Q: How can a small protein grip a surface that combines an exposed strand edge, which needs hydrogen-bond partners, with greasy patches bordered by charges? The target is an acyl-CoA thioester hydrolase from Celerinatantimonas, and the binder is a 91-residue minibinder.

Target: MAQLTLRVYYEDTDAGGIVYHANHLKYMERGRTEMLRDLGYEQDVLMAEGLAFVASEVNIKYHHPARFNELLTVTTEIEKLRRVGILFHQSIHNQALKLIASADVMIASIDPNLMKPKVIPAKMKEVFQRAL

Starting binder: MDELIEFALEVARFFADFQFPPNKKKPEYDFKFEEAREDGDTATLTLRVYRQGPDGPYDRSVYVRVVIKYSDDDNTYYVRYKLLDSDLDDS

The predicted pose of the binder on its target:
């Protein structure tokens, strides 16, 4: 389980100070990026080595609006490992512990030059397995 | 419908970032609606997203399906975003 804390700025919100729904996806993407970094994986290095991670499906629930100046915590967990994919479960809470959004995010491992599935390297899979 | 379209565009841009490598300095996305349908509390959009550049269009498109449903039972929007790429569906 990994956590990322961020502040809602006006650039993220509509005129009423409510975060646009797509920005929750961006916050979750940052959460996954930082989780991989904490596990020792820089995605630009992986890209240069012929491995990239792309979202193939997102099932998101928007439970409660997030507002300007709230402090949000993105929680990221690996739920399941596949041969060419990672299923993440992610949630966003505000500083009052209100559940803002939750999602199941299917990430495909791909060869970015071919845009085709690529098997997750065995050593990487072992690292991900210990993070379960 | 306009809010649904805005959602779909934002999602399509999100998926397009993974399909069009960031090695271009001025990425521009364009889109075409392939399908838009509302049925009760459920709305479905299918979008074709492609990049246009000063050297002409890229030869690759991304197709995204967005299904939105509002549930009164838990006052929650349920949204499914799915990349329609058969190569990635084989995992």
């Amino acid at each position: 389980m990994a956590q990322l804390t961020l502040r809602v700025y006006y650039e993220d919100t509509d005129a009423g100070g409510i975060v646009y729904h797509a920005n929750h996806l961006k916050y979750m993407e940052r959460g996954r990026t930082e989780m991989l970094r904490d596990l020792g994986y820089e995605q630009d290095v992986l890209m240069a080595e012929g491995l990239a991670f792309v979202a193939s499906e997102v099932n998101i629930k928007y439970h409660h609006p997030a507002r300007f100046n709230e402090l949000l915590t993105v929680t990221t967990e690996i739920e399941k490992l596949r041969r060419v994919g990672i299923l993440f479960h992610q949630s966003i809470h505000n500083q009052a512990l209100k559940l803002i959004a939750s999602a199941d995010v299917m990430i495909a491992s791909i060869d970015p030059n071919l845009m085709k599935p690529k098997v997750i390297p065995a050593k990487m899979k072992e690292v991900f397995q210990r993070a379960l | 419908m306009d809010e649904l379209i805005e959602f779909a565009l934002e999602v399509a841009r999100f998926f397009a970032d993974f399909q069009f490598p960031p090695n271009k300095k001025k990425p521009e996305y364009d889109f075409k609606f392939e399908e838009a349908r509302e049925d009760g509390d459920t709305a479905t959009l299918t979008l074709r997203v492609y990049r246009q550049g000063p050297d002409g269009p890229y030869d690759r498109s991304v197709y995204v399906r967005v299904v939105i449903k509002y549930s009164d039972d838990d006052n929650t929007y349920y949204v499914r975003y799915k990349l329609l790429d058969s190569d990635l569906d084989d995992s």

A: The starting design pairs its fourth strand with the target's Ser56 to Tyr62, backbone to backbone, and rests its first helix against target His21 to Glu29. All structures and binding outcomes here are computed, not measured.

Q: What does E35D/D41G do?

A: Computed binding stays about level. These positions, in the binder's first strand and a loop, make no lasting target contact before or after. The starting design remains the baseline.

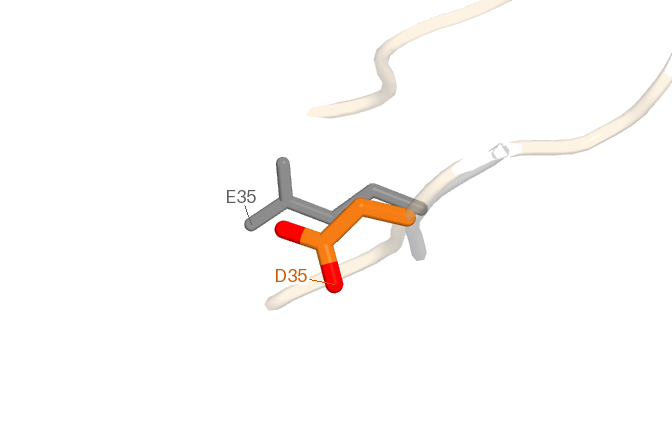
E35D, with no target residue near enough to draw; close-ups show old side chains in gray, new ones in orange and target residues in blue. The close-ups each come from a single predicted structure, whose polar contacts are dashed; only those that persist from model to model count as bonds in the text.

Q: And F7L/R60Y/Y78D/L83F?

A: Computed binding goes down, with no reliable pose. In the baseline, binder Phe7, Arg60, Tyr78 and Leu83 lie against target His21, Met115, Lys61 and Ser56, respectively. Four contacts are altered together, so no single change can be blamed.

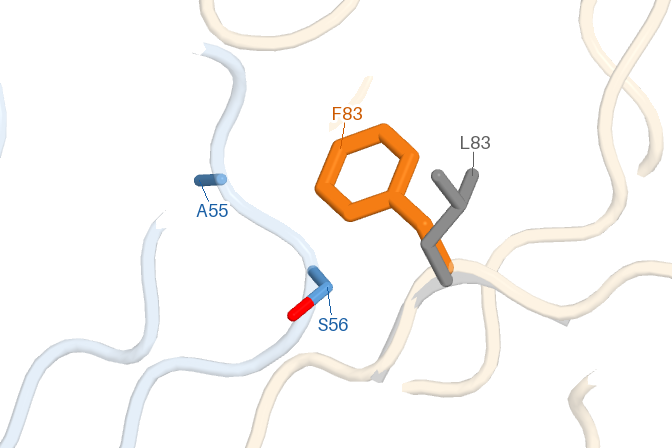
L83F beside target Ala55 and Ser56.

Q: What about Y77R/L83V, both in the fourth strand?

A: Computed binding falls sharply, and the binder cannot be placed with confidence. Its Tyr77 and Leu83 anchored the ends of the strand pairing, at target Tyr62 and Ser56. Trading a ring for a charge and shortening the leucine may loosen both ends.

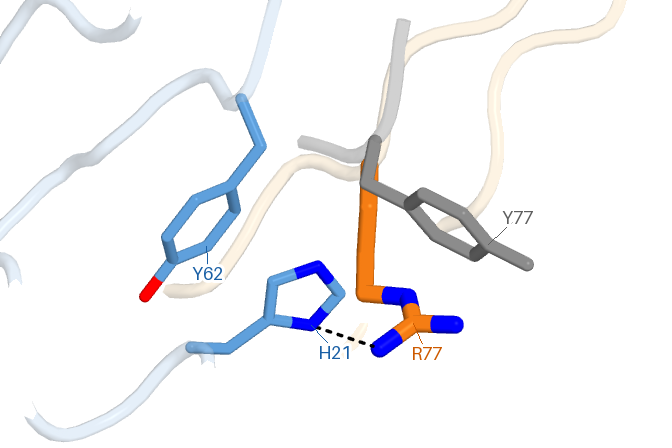
Y77R with target His21 and Tyr62.

Q: How does R80Y/Y81R fare?

A: Computed binding drops steeply, leaving the pose uncertain. Binder Arg80 formed a salt bridge with target Glu57, while binder Tyr81 paired with target Val58. Neighboring strand side chains point opposite ways, so the swap probably moves the charge onto the greasy face.

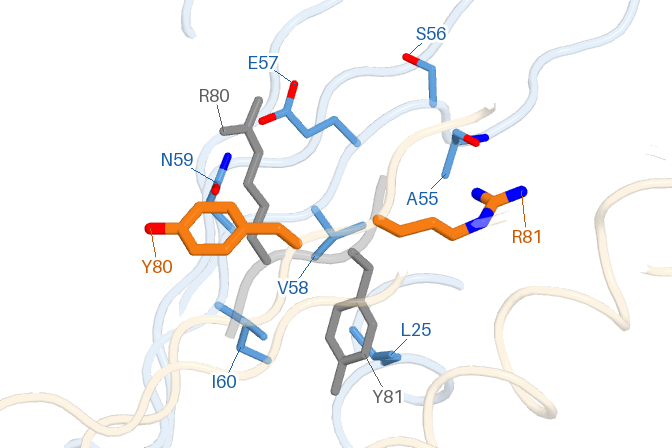
R80Y/Y81R, laid onto the earlier pose, near target Leu25 and Ala55 to Ile60.

Q: What happens with Q19A/R80N?

A: Computed binding goes up, making this the baseline. Binder Asn80 replaces the salt bridge with hydrogen bonds to target Glu57 and Asn59, so a short amide seems to suit this polar face. Helix position 19 only grazes target Met115 either way, though its change may contribute.

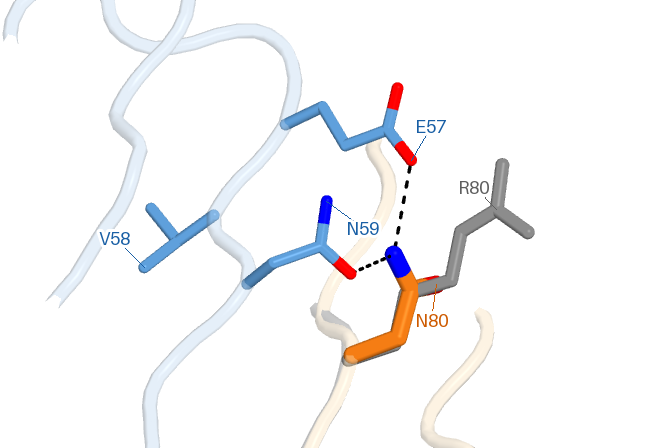
R80N with target Glu57, Val58 and Asn59.

Q: And F14R/N80D?

A: There is a large drop in computed binding. Binder Arg14 loses the phenylalanine's contact with target Leu25 and brings positive charge near target Lys26. Binder Asp80 keeps the bond to target Asn59 but loses the one to Glu57, a fellow acid. Repulsion at either spot is plausible.

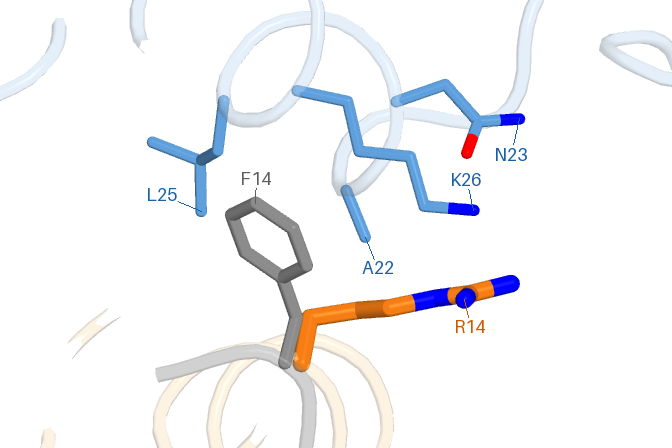
F14R near target Ala22, Leu25 and Lys26.

Q: What about F7Q/E10R, in the first helix?

A: Computed binding hardly moves, so the baseline stands. Binder Gln7 gives up target Tyr62 but touches Tyr20 and hydrogen-bonds to the His21 backbone. Binder position 10 shifts from target Ala22 to Tyr20. This edge apparently accepts polar side chains.

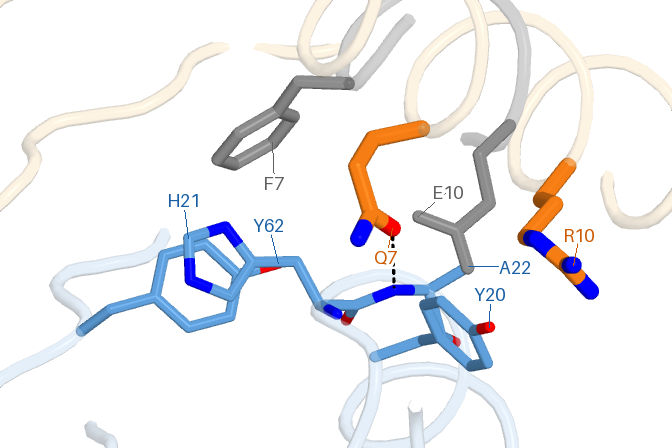
F7Q/E10R with target Tyr20, His21, Ala22 and Tyr62.

Q: And E10G/F15Y?

A: Computed binding is essentially unchanged, and neither change is kept. Binder Gly10 retains little contact with target Ala22, while binder Tyr15 keeps target Val58 and adds Ala55. Both changes may be mild, or they may offset each other.

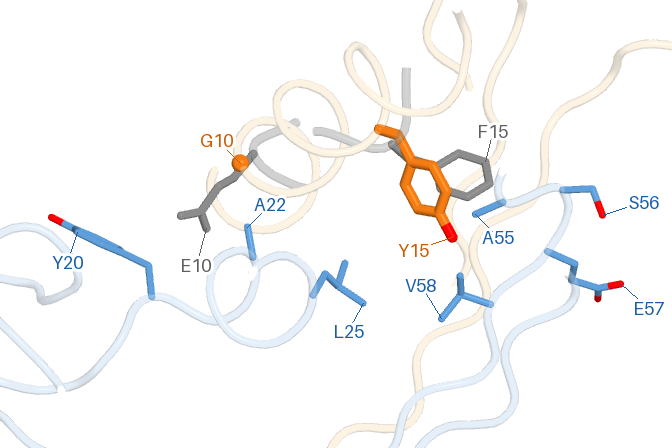
E10G/F15Y near target Ala22, Leu25, Ala55 and Val58.

Q: What comes of V11L/K25N?

A: Computed binding rises, and this becomes the baseline. In the binder's helix, Val11 only brushed target Leu25, whereas the longer Leu11 reaches target His21 and Ala22. Binder Tyr81 also gains a hydrogen bond to target Ala55's backbone. Loop position 25 stays off the interface, so better filling by leucine is the likelier cause.

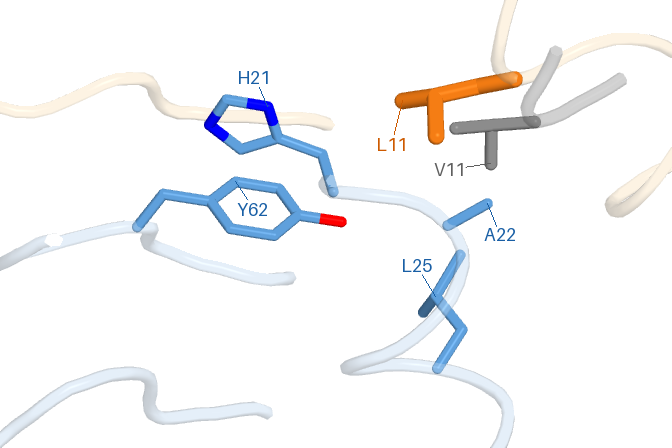
V11L among target His21, Ala22, Leu25 and Tyr62.

Q: What about the loop changes Y58F/S91H?

A: Computed binding holds steady, as does the baseline. Neither binder position has a persistent target contact, before or after.

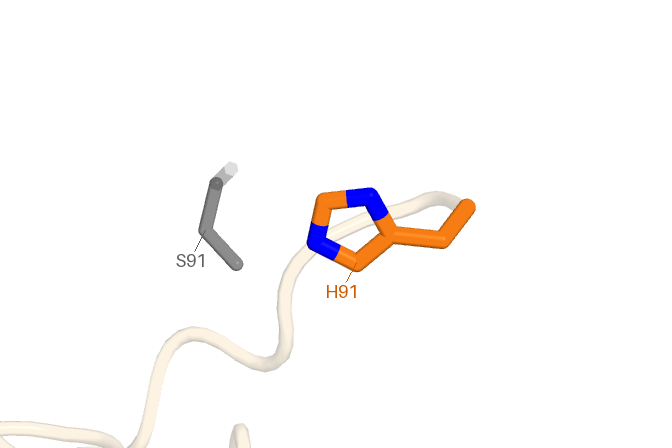
S91H, with the old binder laid onto the new pose and no target residue near enough to draw.

Q: And L11H/A19S?

A: Down goes computed binding. Binder His11 keeps target His21 and Ala22 and even hydrogen-bonds to Tyr62, while binder Ser19 remains barely engaged. But binder Phe15 loses target Leu25, and binder Arg60 loses target Met115. The new bond may not repay burying a polar ring.

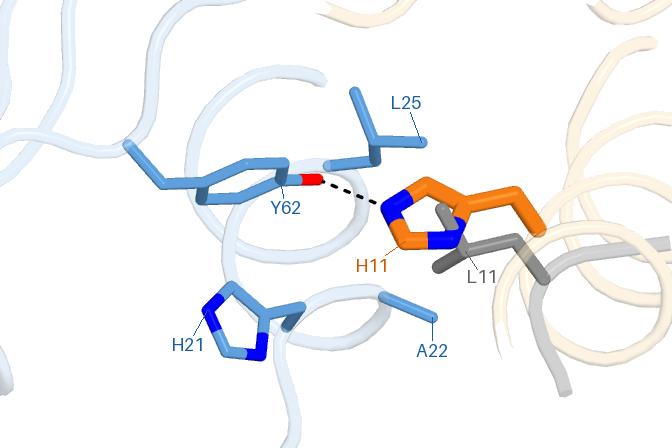
L11H with target His21, Ala22, Leu25 and Tyr62.

Q: How does Y78M/D87S do?

A: Computed binding declines. Binder Met78 still lies against target Lys61, but Ser87, in a binder loop, cannot keep the aspartate's salt bridge to target Lys116. That loss is a plausible cause, although removing the ring at 78 may matter too.

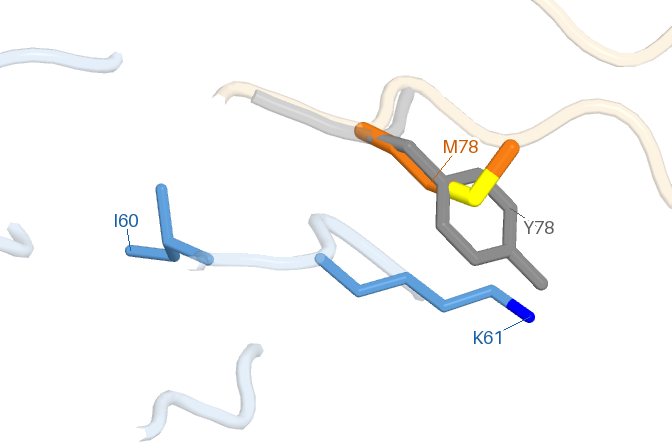
Y78M beside target Ile60 and Lys61.

Q: And A19E/R60H?

A: This lowers computed binding. Binder Glu19 gains a hydrogen bond to target Ala55's backbone, but His60, in the third strand, no longer holds target Met115. Binder Pro21 also leaves target Ala52 and Val54. The lost nonpolar packing seems to outweigh the bond.

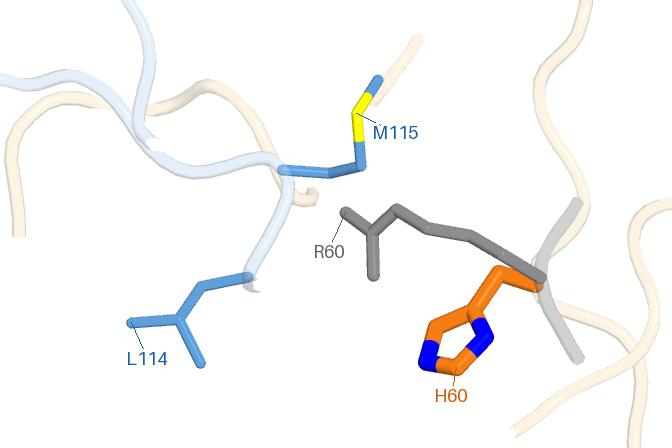
R60H near target Leu114 and Met115.

Q: What about R60M/N75V?

A: Computed binding goes far down, and no dependable pose emerges. Binder Arg60 rested on target Met115, and binder Asn75 only skimmed target Tyr62 and His63. These contacts do not explain so large a fall.

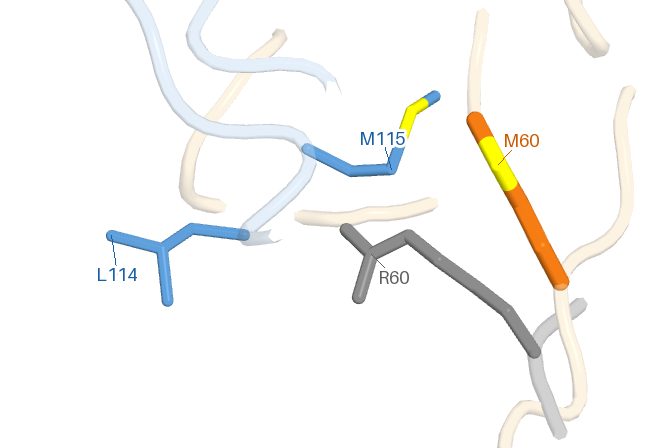
R60M, laid onto the earlier pose, near target Leu114 and Met115.

Q: And F20Y/Y81M?

A: Computed binding is much the same, so the baseline stays. Either ring at binder loop position 20 covers target Met115. Binder Met81 loses the hydrogen bond to target Ala55 but keeps the Val58 pairing and reaches Leu25, suggesting that nonpolar bulk can stand in for the hydroxyl.

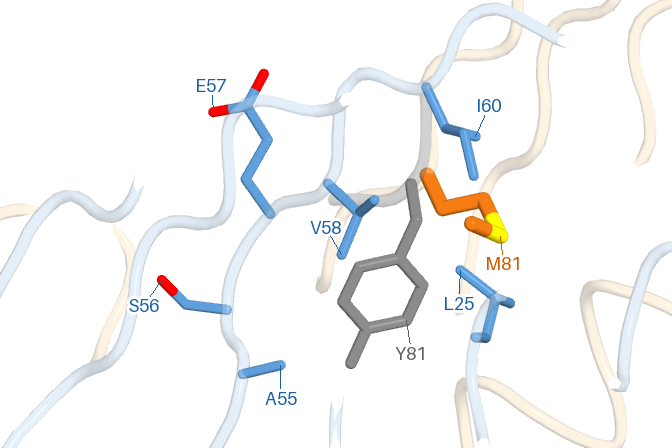
Y81M with target Leu25, Ala55 and Val58.

Q: What does F18V/R60Y/Y81F/D90P do?

A: Computed binding goes up, giving a new baseline. Binder Pro90 settles on target Val84, Gly85, Met106 and Ala108, where aspartate had no stable contact. Binder Val18 shifts from target Ala55 and Val58 to Leu25, Lys26 and Glu29, and binder Ala19 now bonds with target Ala55, backbone to backbone. Binder Phe81 packs against target Leu25 and Val58, and binder Tyr60 keeps target Met115. Broader nonpolar coverage probably helps, but the credit cannot be divided.

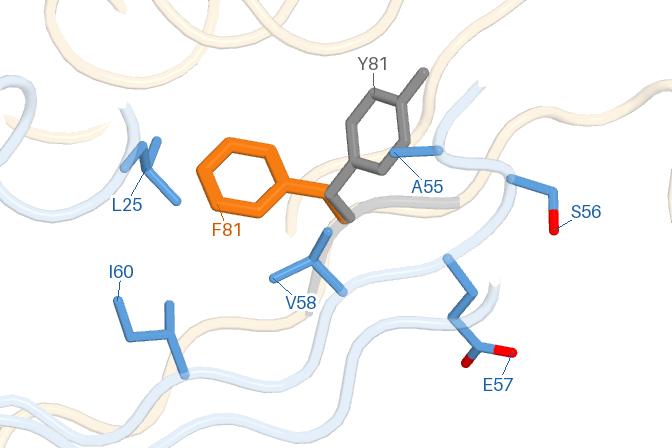
Y81F with target Leu25, Ala55 and Val58.

Q: And F7S/Y77I/N80F/F81V?

A: Computed binding falls heavily, though the strand pairing survives and binder Ile77 still touches target Tyr62. Binder Ser7 scarcely reaches target His21, Phe80 cannot make the amide's hydrogen bonds to target Glu57 and Asn59, and Val81 loses its packing against target Leu25 and Val58. Backbone pairing alone appears insufficient.

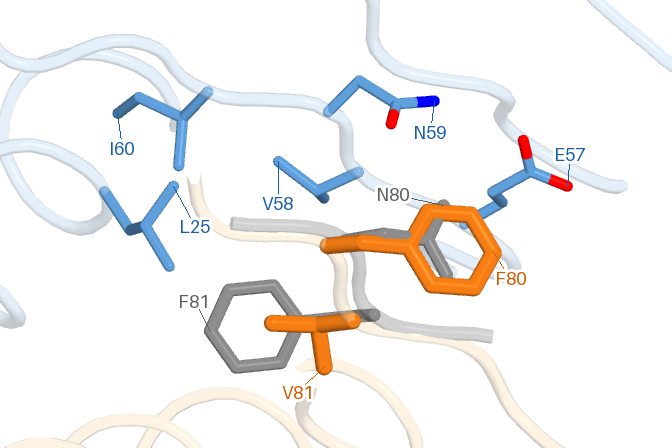
N80F/F81V with target Leu25, Glu57, Val58 and Asn59.

Q: Which design comes out best?

A: The one combining Q19A/R80N, V11L/K25N and F18V/R60Y/Y81F/D90P. Its computed binding is far above the starting design's, and its interface is confidently predicted.

Final binder: MDELIEFALELARFFADVAFPPNKNKPEYDFKFEEAREDGDTATLTLRVYRQGPDGPYDYSVYVRVVIKYSDDDNTYYVNFKLLDSDLDPS

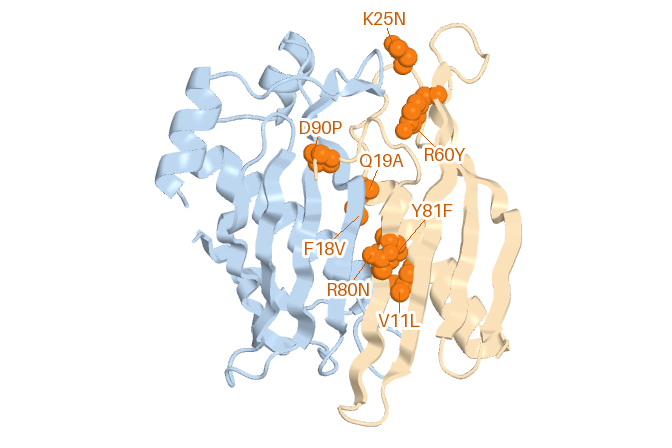
The final complex, with the target in pale blue, the binder in pale orange and side chains that differ from the start as orange spheres.

Q: What does this target want from a binder?

A: The predictions favor a strand whose positions 77, 79, 81 and 83 pair with target Tyr62, Ile60, Val58 and Ser56. Binder position 81 suits a large, mostly nonpolar side chain, and 80 an amide facing target Glu57 and Asn59. In the binder's helix, they favor leucine at 11 against target His21 and Ala22, with rings at 14 and 15. Around this core, the best design puts binder Phe20 and Tyr60 on target Met115, Asp87 by target Lys116, and Pro90 on the patch around target Val84.

Since the changes came in groups, the cautions are inferences. The predictions lean against charge at binder positions 14, 77 and 81, an acid at 80, a polar ring at 11, shrinking 81, and giving up the contacts with target Met115 or Lys116.